The target is a phage tail assembly protein from Bartonella.

Target sequence: MAEKIEPVTVKLSEPITVNGKTYTEITFTRKLKGKDMLAMDAVKGEMHQQYALLASLLDVPIPVISEINVDDLAAVMEAAAPFLGKFAQQAQKKPAENQPANSSTL

Starting binder sequence: QSSFFSLREILRSPMRMFMRLFRENGKSADEFRRLWRRVIGKVDVTEEEARELYEEMEEMAEEMEAEMAEEAQ

All structures and binding outcomes here are computed predictions, not measurements.

With F18P+F22V, is predicted binding tightened or loosened? Loosened, and greatly. In the starting binder, our first reference, both phenylalanines sit on helix 1: F18 lies against target L73, A74 and M77, and F22 against target A74. The mutant has no reliable pose. Losing both rings probably strips this hydrophobic patch of its cover, and proline may also distort the helix.

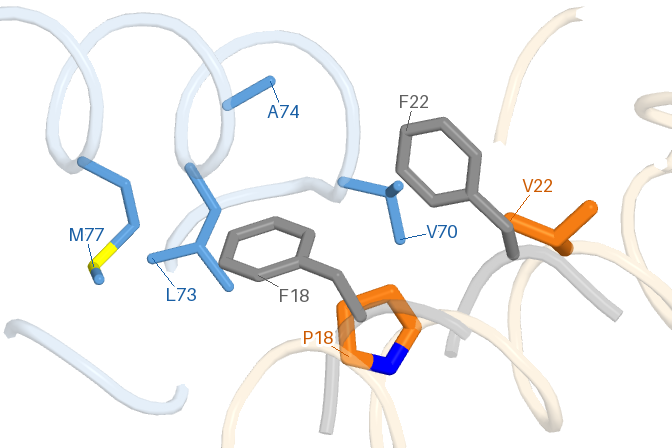
F18P+F22V near target V70, L73, A74 and M77, with old side chains gray, new ones orange and target residues blue. Each close-up shows one of several predicted models, with close polar atoms joined by dashes; the text counts only contacts that most of the models share.

In what direction, if any, would V39I+V45M move predicted binding? It stays about where it is. On helix 2, isoleucine meets target M77 and E78 just as valine does, and loop position 45 has no lasting contact either way. Binder P14 newly reaches target M77, to no evident benefit.

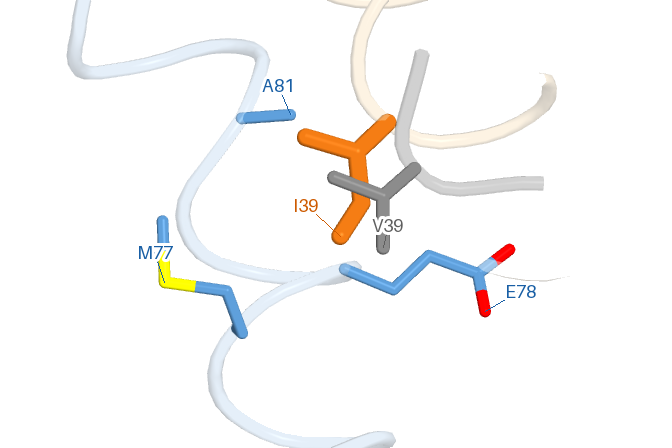
V39I with target M77, E78 and A81.

Is modelled binding diminished in the L7A+K27L design? No, it is essentially undiminished. Alanine on helix 1 gives up leucine's contact with target G85. Loop residue K27 loses its salt bridge to target D71, and its replacement only grazes target V70. Neither interaction seems essential here.

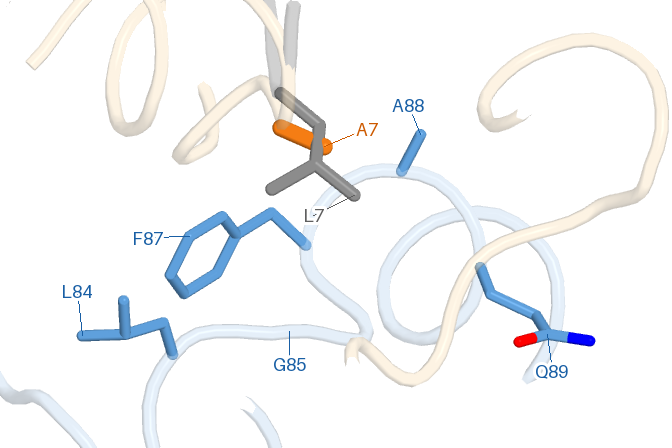
L7A with target L84, G85, F87, A88 and Q89.

Should I10L+E63L go into an affinity-maturation round? Yes; it is predicted to boost binding, and this design becomes the reference. On helix 1, I10 merely brushes target Q50, whereas leucine settles against target M37, a plausible hydrophobic match. Position 63, on helix 3, makes no steady target contact before or after, but an indirect contribution cannot be excluded.

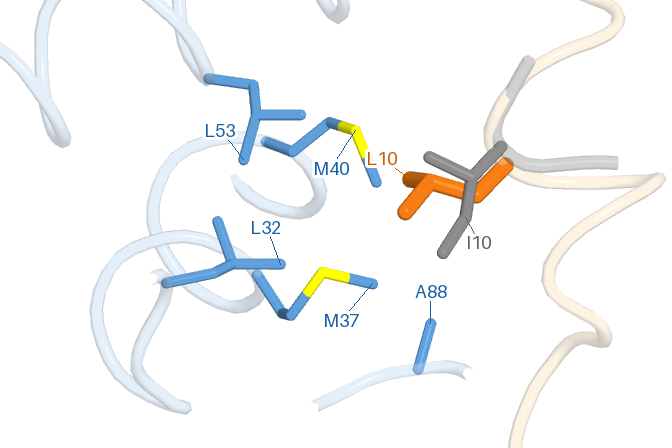
I10L with target L32, M37, M40, L53 and A88.

With L7E+K27L, is binding expected to tighten or loosen? To loosen. Glutamate keeps leucine's contacts with target G85 and A88, adds target F87 and hydrogen-bonds to the A88 backbone, while the pose shifts and the salt bridge to target D71 goes. Since K27L was tolerated alongside L7A, suspicion falls on placing a charge in these largely nonpolar surroundings.

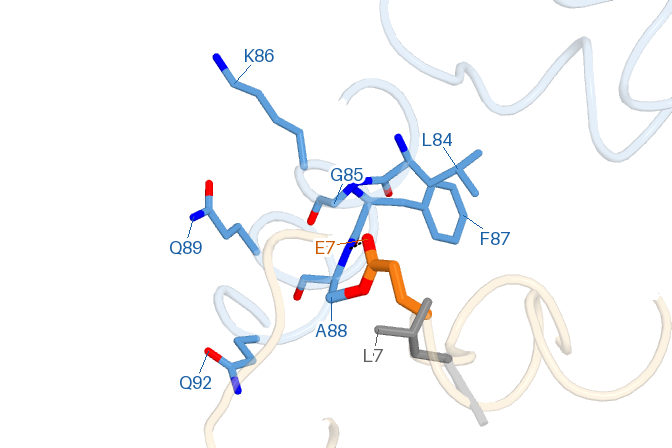
L7E with target residues including G85, F87 and A88.

Which way, if any, would F22E+E49Q move computed binding? Sharply downward. In the reference, F22 covers target V70 and A74; glutamate hardly reaches V70, and the binder shifts. Q49, on binder helix 3, gains only a glancing contact with target A88. The likelier cause is trading an aromatic ring for a charge beside a hydrophobic surface.

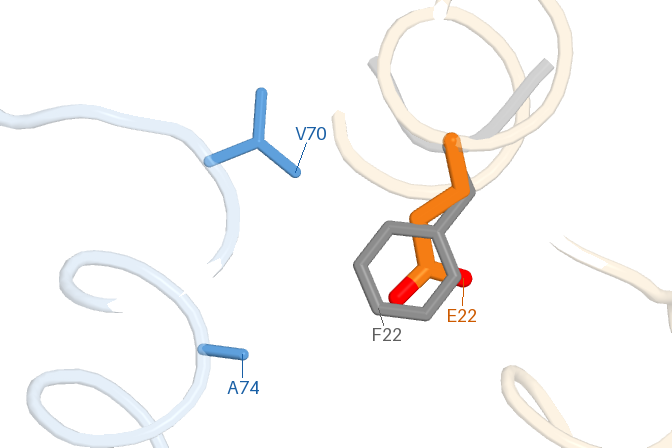
F22E with target V70 and A74.

Is predicted binding diminished in the S13R+K42E design? Yes, severely. On helix 1, arginine loses serine's hydrogen bond to target E46, though it still touches that residue, contacts target Q50 and bonds to target Q49. On helix 2, E42 keeps target P82 but loses lysine's salt bridge to target E78, putting like charges near each other. Either disruption could matter, and binder F5 reaching target M37 does not compensate.

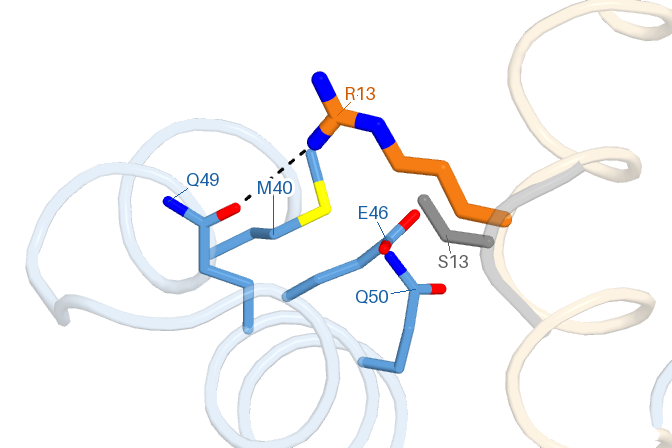
S13R with target M40, E46, Q49 and Q50.

Does F4Y+V43F belong in a maturation round? It is optional; predicted binding is about unchanged. Loop position 4 just trades a faint contact with target A91 for one with target Q92. F43, in the loop after helix 2, extends valine's contact with target A81 to L84 and G85. As the pose shifts, binder F5 gains target M37 but binder K42 loses target P82, so gains and losses may cancel.

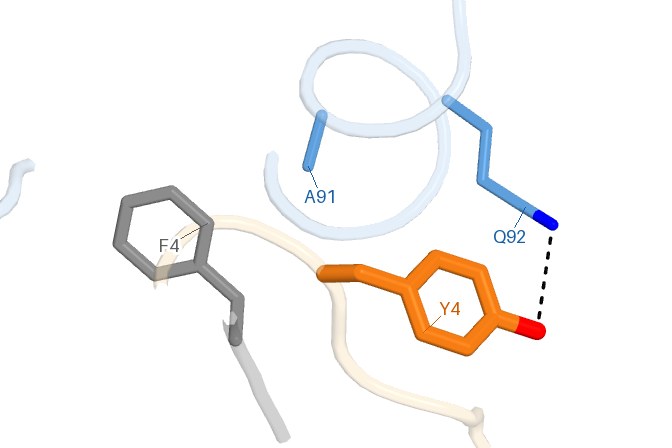
F4Y with target A91 and Q92.

With V39I+V45Y, is modelled binding tightened or loosened? Loosened. I39 retains target M77 and E78 and adds A81, while Y45, like valine, has no steady partner on the target. The contacts do not explain the decline. V39I was harmless beside V45M on the earlier reference, which tentatively points to the tyrosine.

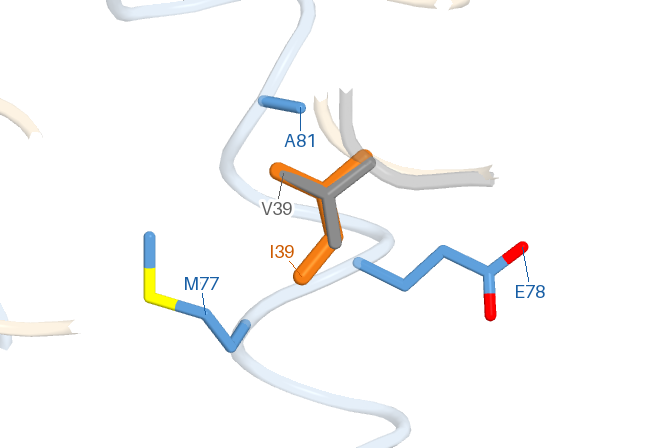
V39I with target M77, E78 and A81.

In what direction, if any, would S6G+D44F move predicted binding? Downward. Both positions lie in loops. D44 rests against target K86, a suitable neighbor for an acid, whereas phenylalanine only skims target G85 and Q89, and the pose shifts. Position 6 has no stable target contact in either form, though glycine could make its loop floppier.

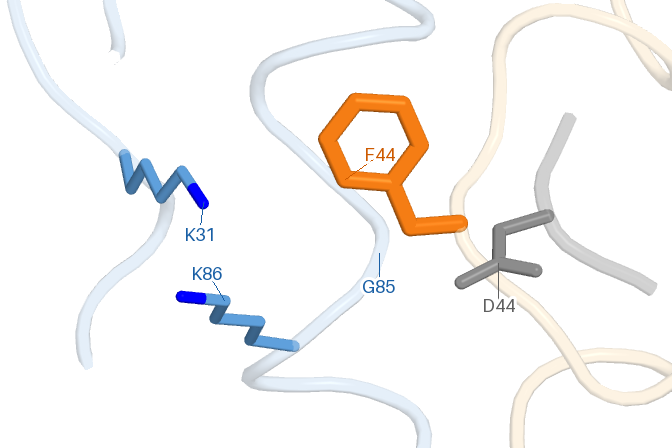
D44F with target K31, G85 and K86.

Is computed binding diminished with N25E+D44S? No, it holds roughly level. On helix 1, glutamate touches target V70 as asparagine does. Serine keeps target K86 and adds contact with target F87, including a backbone hydrogen bond; in the shifted pose, binder L21 also meets target V70. A small polar residue apparently suffices at position 44.

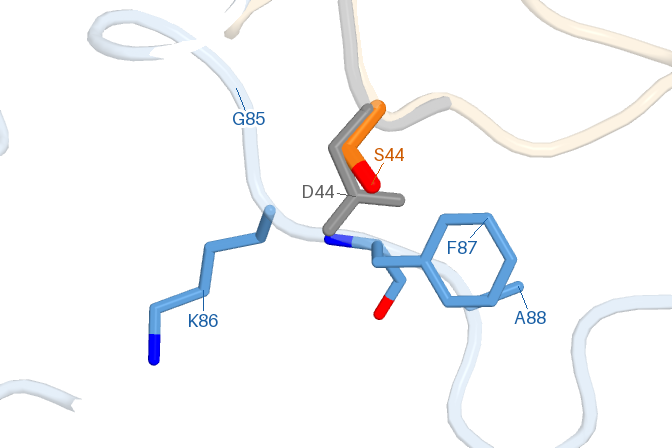
D44S with target G85, K86, F87 and A88, the old binder overlaid on the new pose.

Should P14R+K27I go into a maturation round? No; it is predicted to undermine binding badly. On helix 1, P14 sits against target Q50. Arginine hydrogen-bonds to that residue and reaches target M77, while I27 forfeits the salt bridge to target D71. The binder shifts: its L10 leaves target M37 and makes a backbone hydrogen bond with target Q50, and its L7 gains target L84 and F87. Because that salt bridge was dispensable earlier, a long, charged side chain at 14 is the likelier problem.

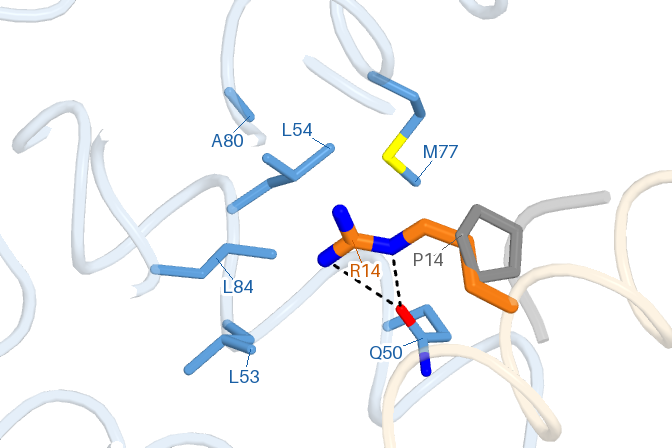
P14R with target residues including Q50, L53, L54 and M77.

With F4M+W36F, is predicted binding tightened or loosened? Seemingly neither. Methionine drops a marginal contact with target A91. On helix 2, phenylalanine lies against target M77 as tryptophan does, and binder P14 joins it there. The smaller ring appears adequate.

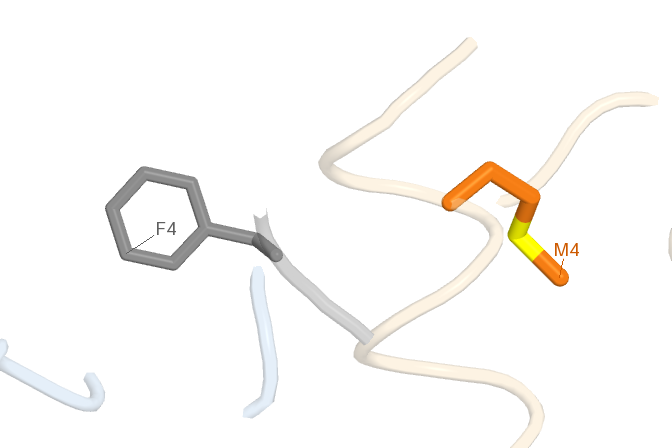
F4M, with the old binder overlaid on the new pose and no target residue near enough to draw.

Which way, if any, would F22Y+V45Q move modelled binding? Upward, making this design the new reference. In a shifted pose, tyrosine keeps target V70 but no longer contacts A74, and Q45 has no steady target contact. The contacts offer no clear explanation. Both mutations add polar groups, which might suit partly exposed positions, but neither can be credited alone.

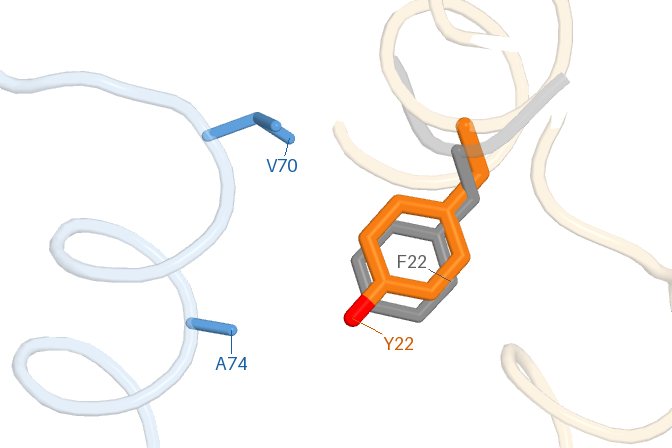
F22Y with target V70 and A74.

Is predicted binding diminished in the L35Y+K42G design? Yes, drastically, and no dependable pose remains. In the reference, L35 on helix 2 fits against target A74, while K42 pairs with target E78 and touches P82. Tyrosine may be too bulky for that fit, and glycine both removes the salt bridge and tends to destabilize helices.

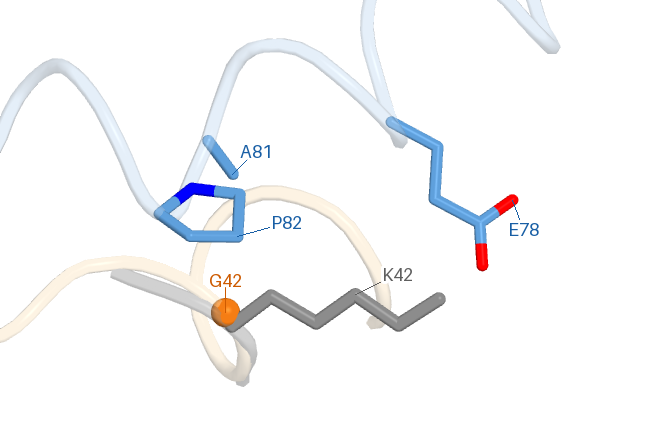
K42G with target E78, A81 and P82, the variant overlaid on the earlier design's pose.

Is R16I+D44F worth including in a maturation round? No; predicted binding suffers heavily. Isoleucine on helix 1 loses arginine's salt bridge to target E46, and F44 loses target K86. Binder S13 also lets go of target E46, and binder L21 of target M47, although binder K42 gains target A81. D44F appeared in a milder decline earlier, so losing the polar contacts around target E46 plausibly adds to the damage.

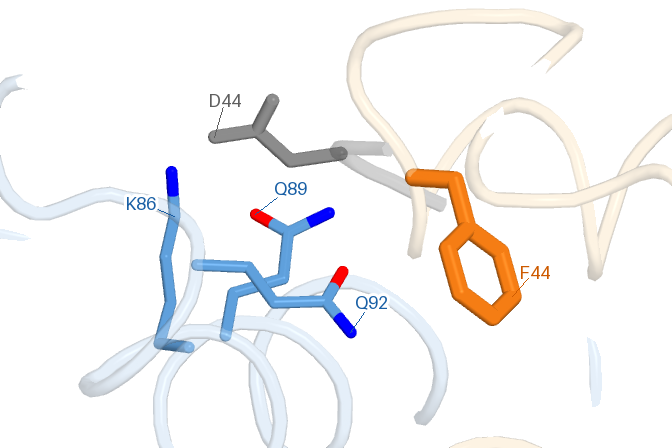
D44F with target K86, Q89 and Q92.

With Y22F+L35I, is binding expected to tighten or loosen? To loosen considerably. Position 22 still touches target V70 and position 35 still touches target A74, so the contacts leave this unexplained. Phenylalanine served at 22 in earlier references, which hints that isoleucine, branching closer to the backbone, fits poorly at 35. Losing tyrosine's hydroxyl may also contribute.

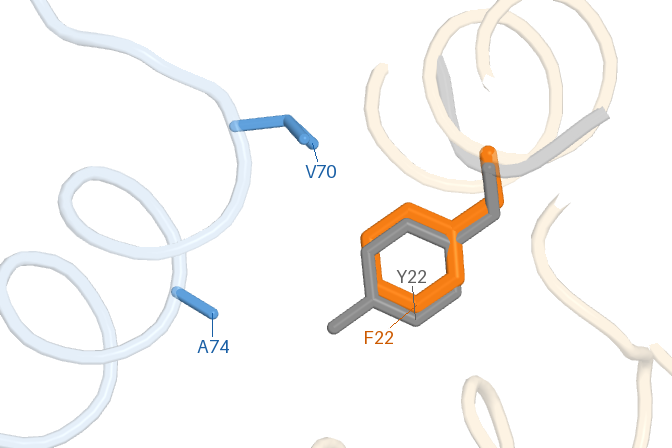
Y22F with target V70 and A74.

The best design overall carries I10L+E63L+F22Y+V45Q. It is predicted to bind better than the starting binder, with a confidently modelled interface in which binder L10 now rests against target L32.

Final binder sequence: QSSFFSLRELLRSPMRMFMRLYRENGKSADEFRRLWRRVIGKVDQTEEEARELYEEMEEMAELMEAEMAEEAQ

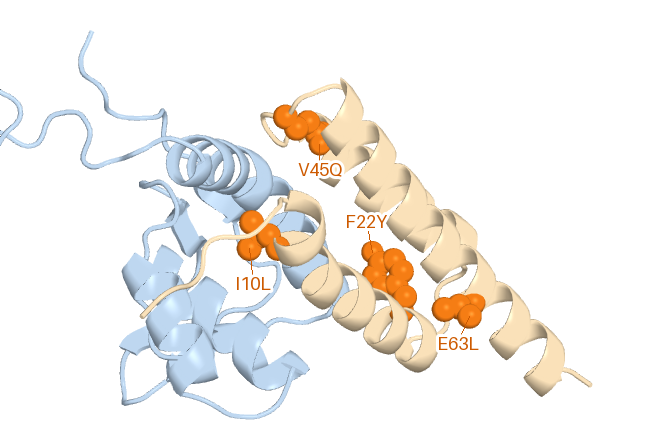
The whole final complex, target pale blue and binder pale orange, with side chains that differ from the start as orange spheres.

The predictions favor a binder that covers the target's hydrophobic helical surface using helices 1 and 2. Binder F18, L35, W36 and V39 cover target L73, A74 and M77, while binder M17 and L21 meet target M47. Position 22, beside target V70, favors an aromatic ring, with tyrosine in the best design. Leucine looks preferable at 10 and 35, whereas 36 accepts phenylalanine.

Around this core, the predictions favor positive charges facing the target's acids: binder R16 at target E46, supported by binder S13, and binder K42 and R38 at target E78. The salt bridge from binder K27 to target D71 seems less important. Binder position 44 suits a small polar side chain, and the best design has glutamine at 45.

The predictions disfavor proline at binder position 18, glutamate at 7 or 22, arginine at 13 or 14, phenylalanine at 44, tyrosine at 45, and replacing R16, L35 or K42. Each of these was tried with a second mutation, so the individual preferences remain inferences.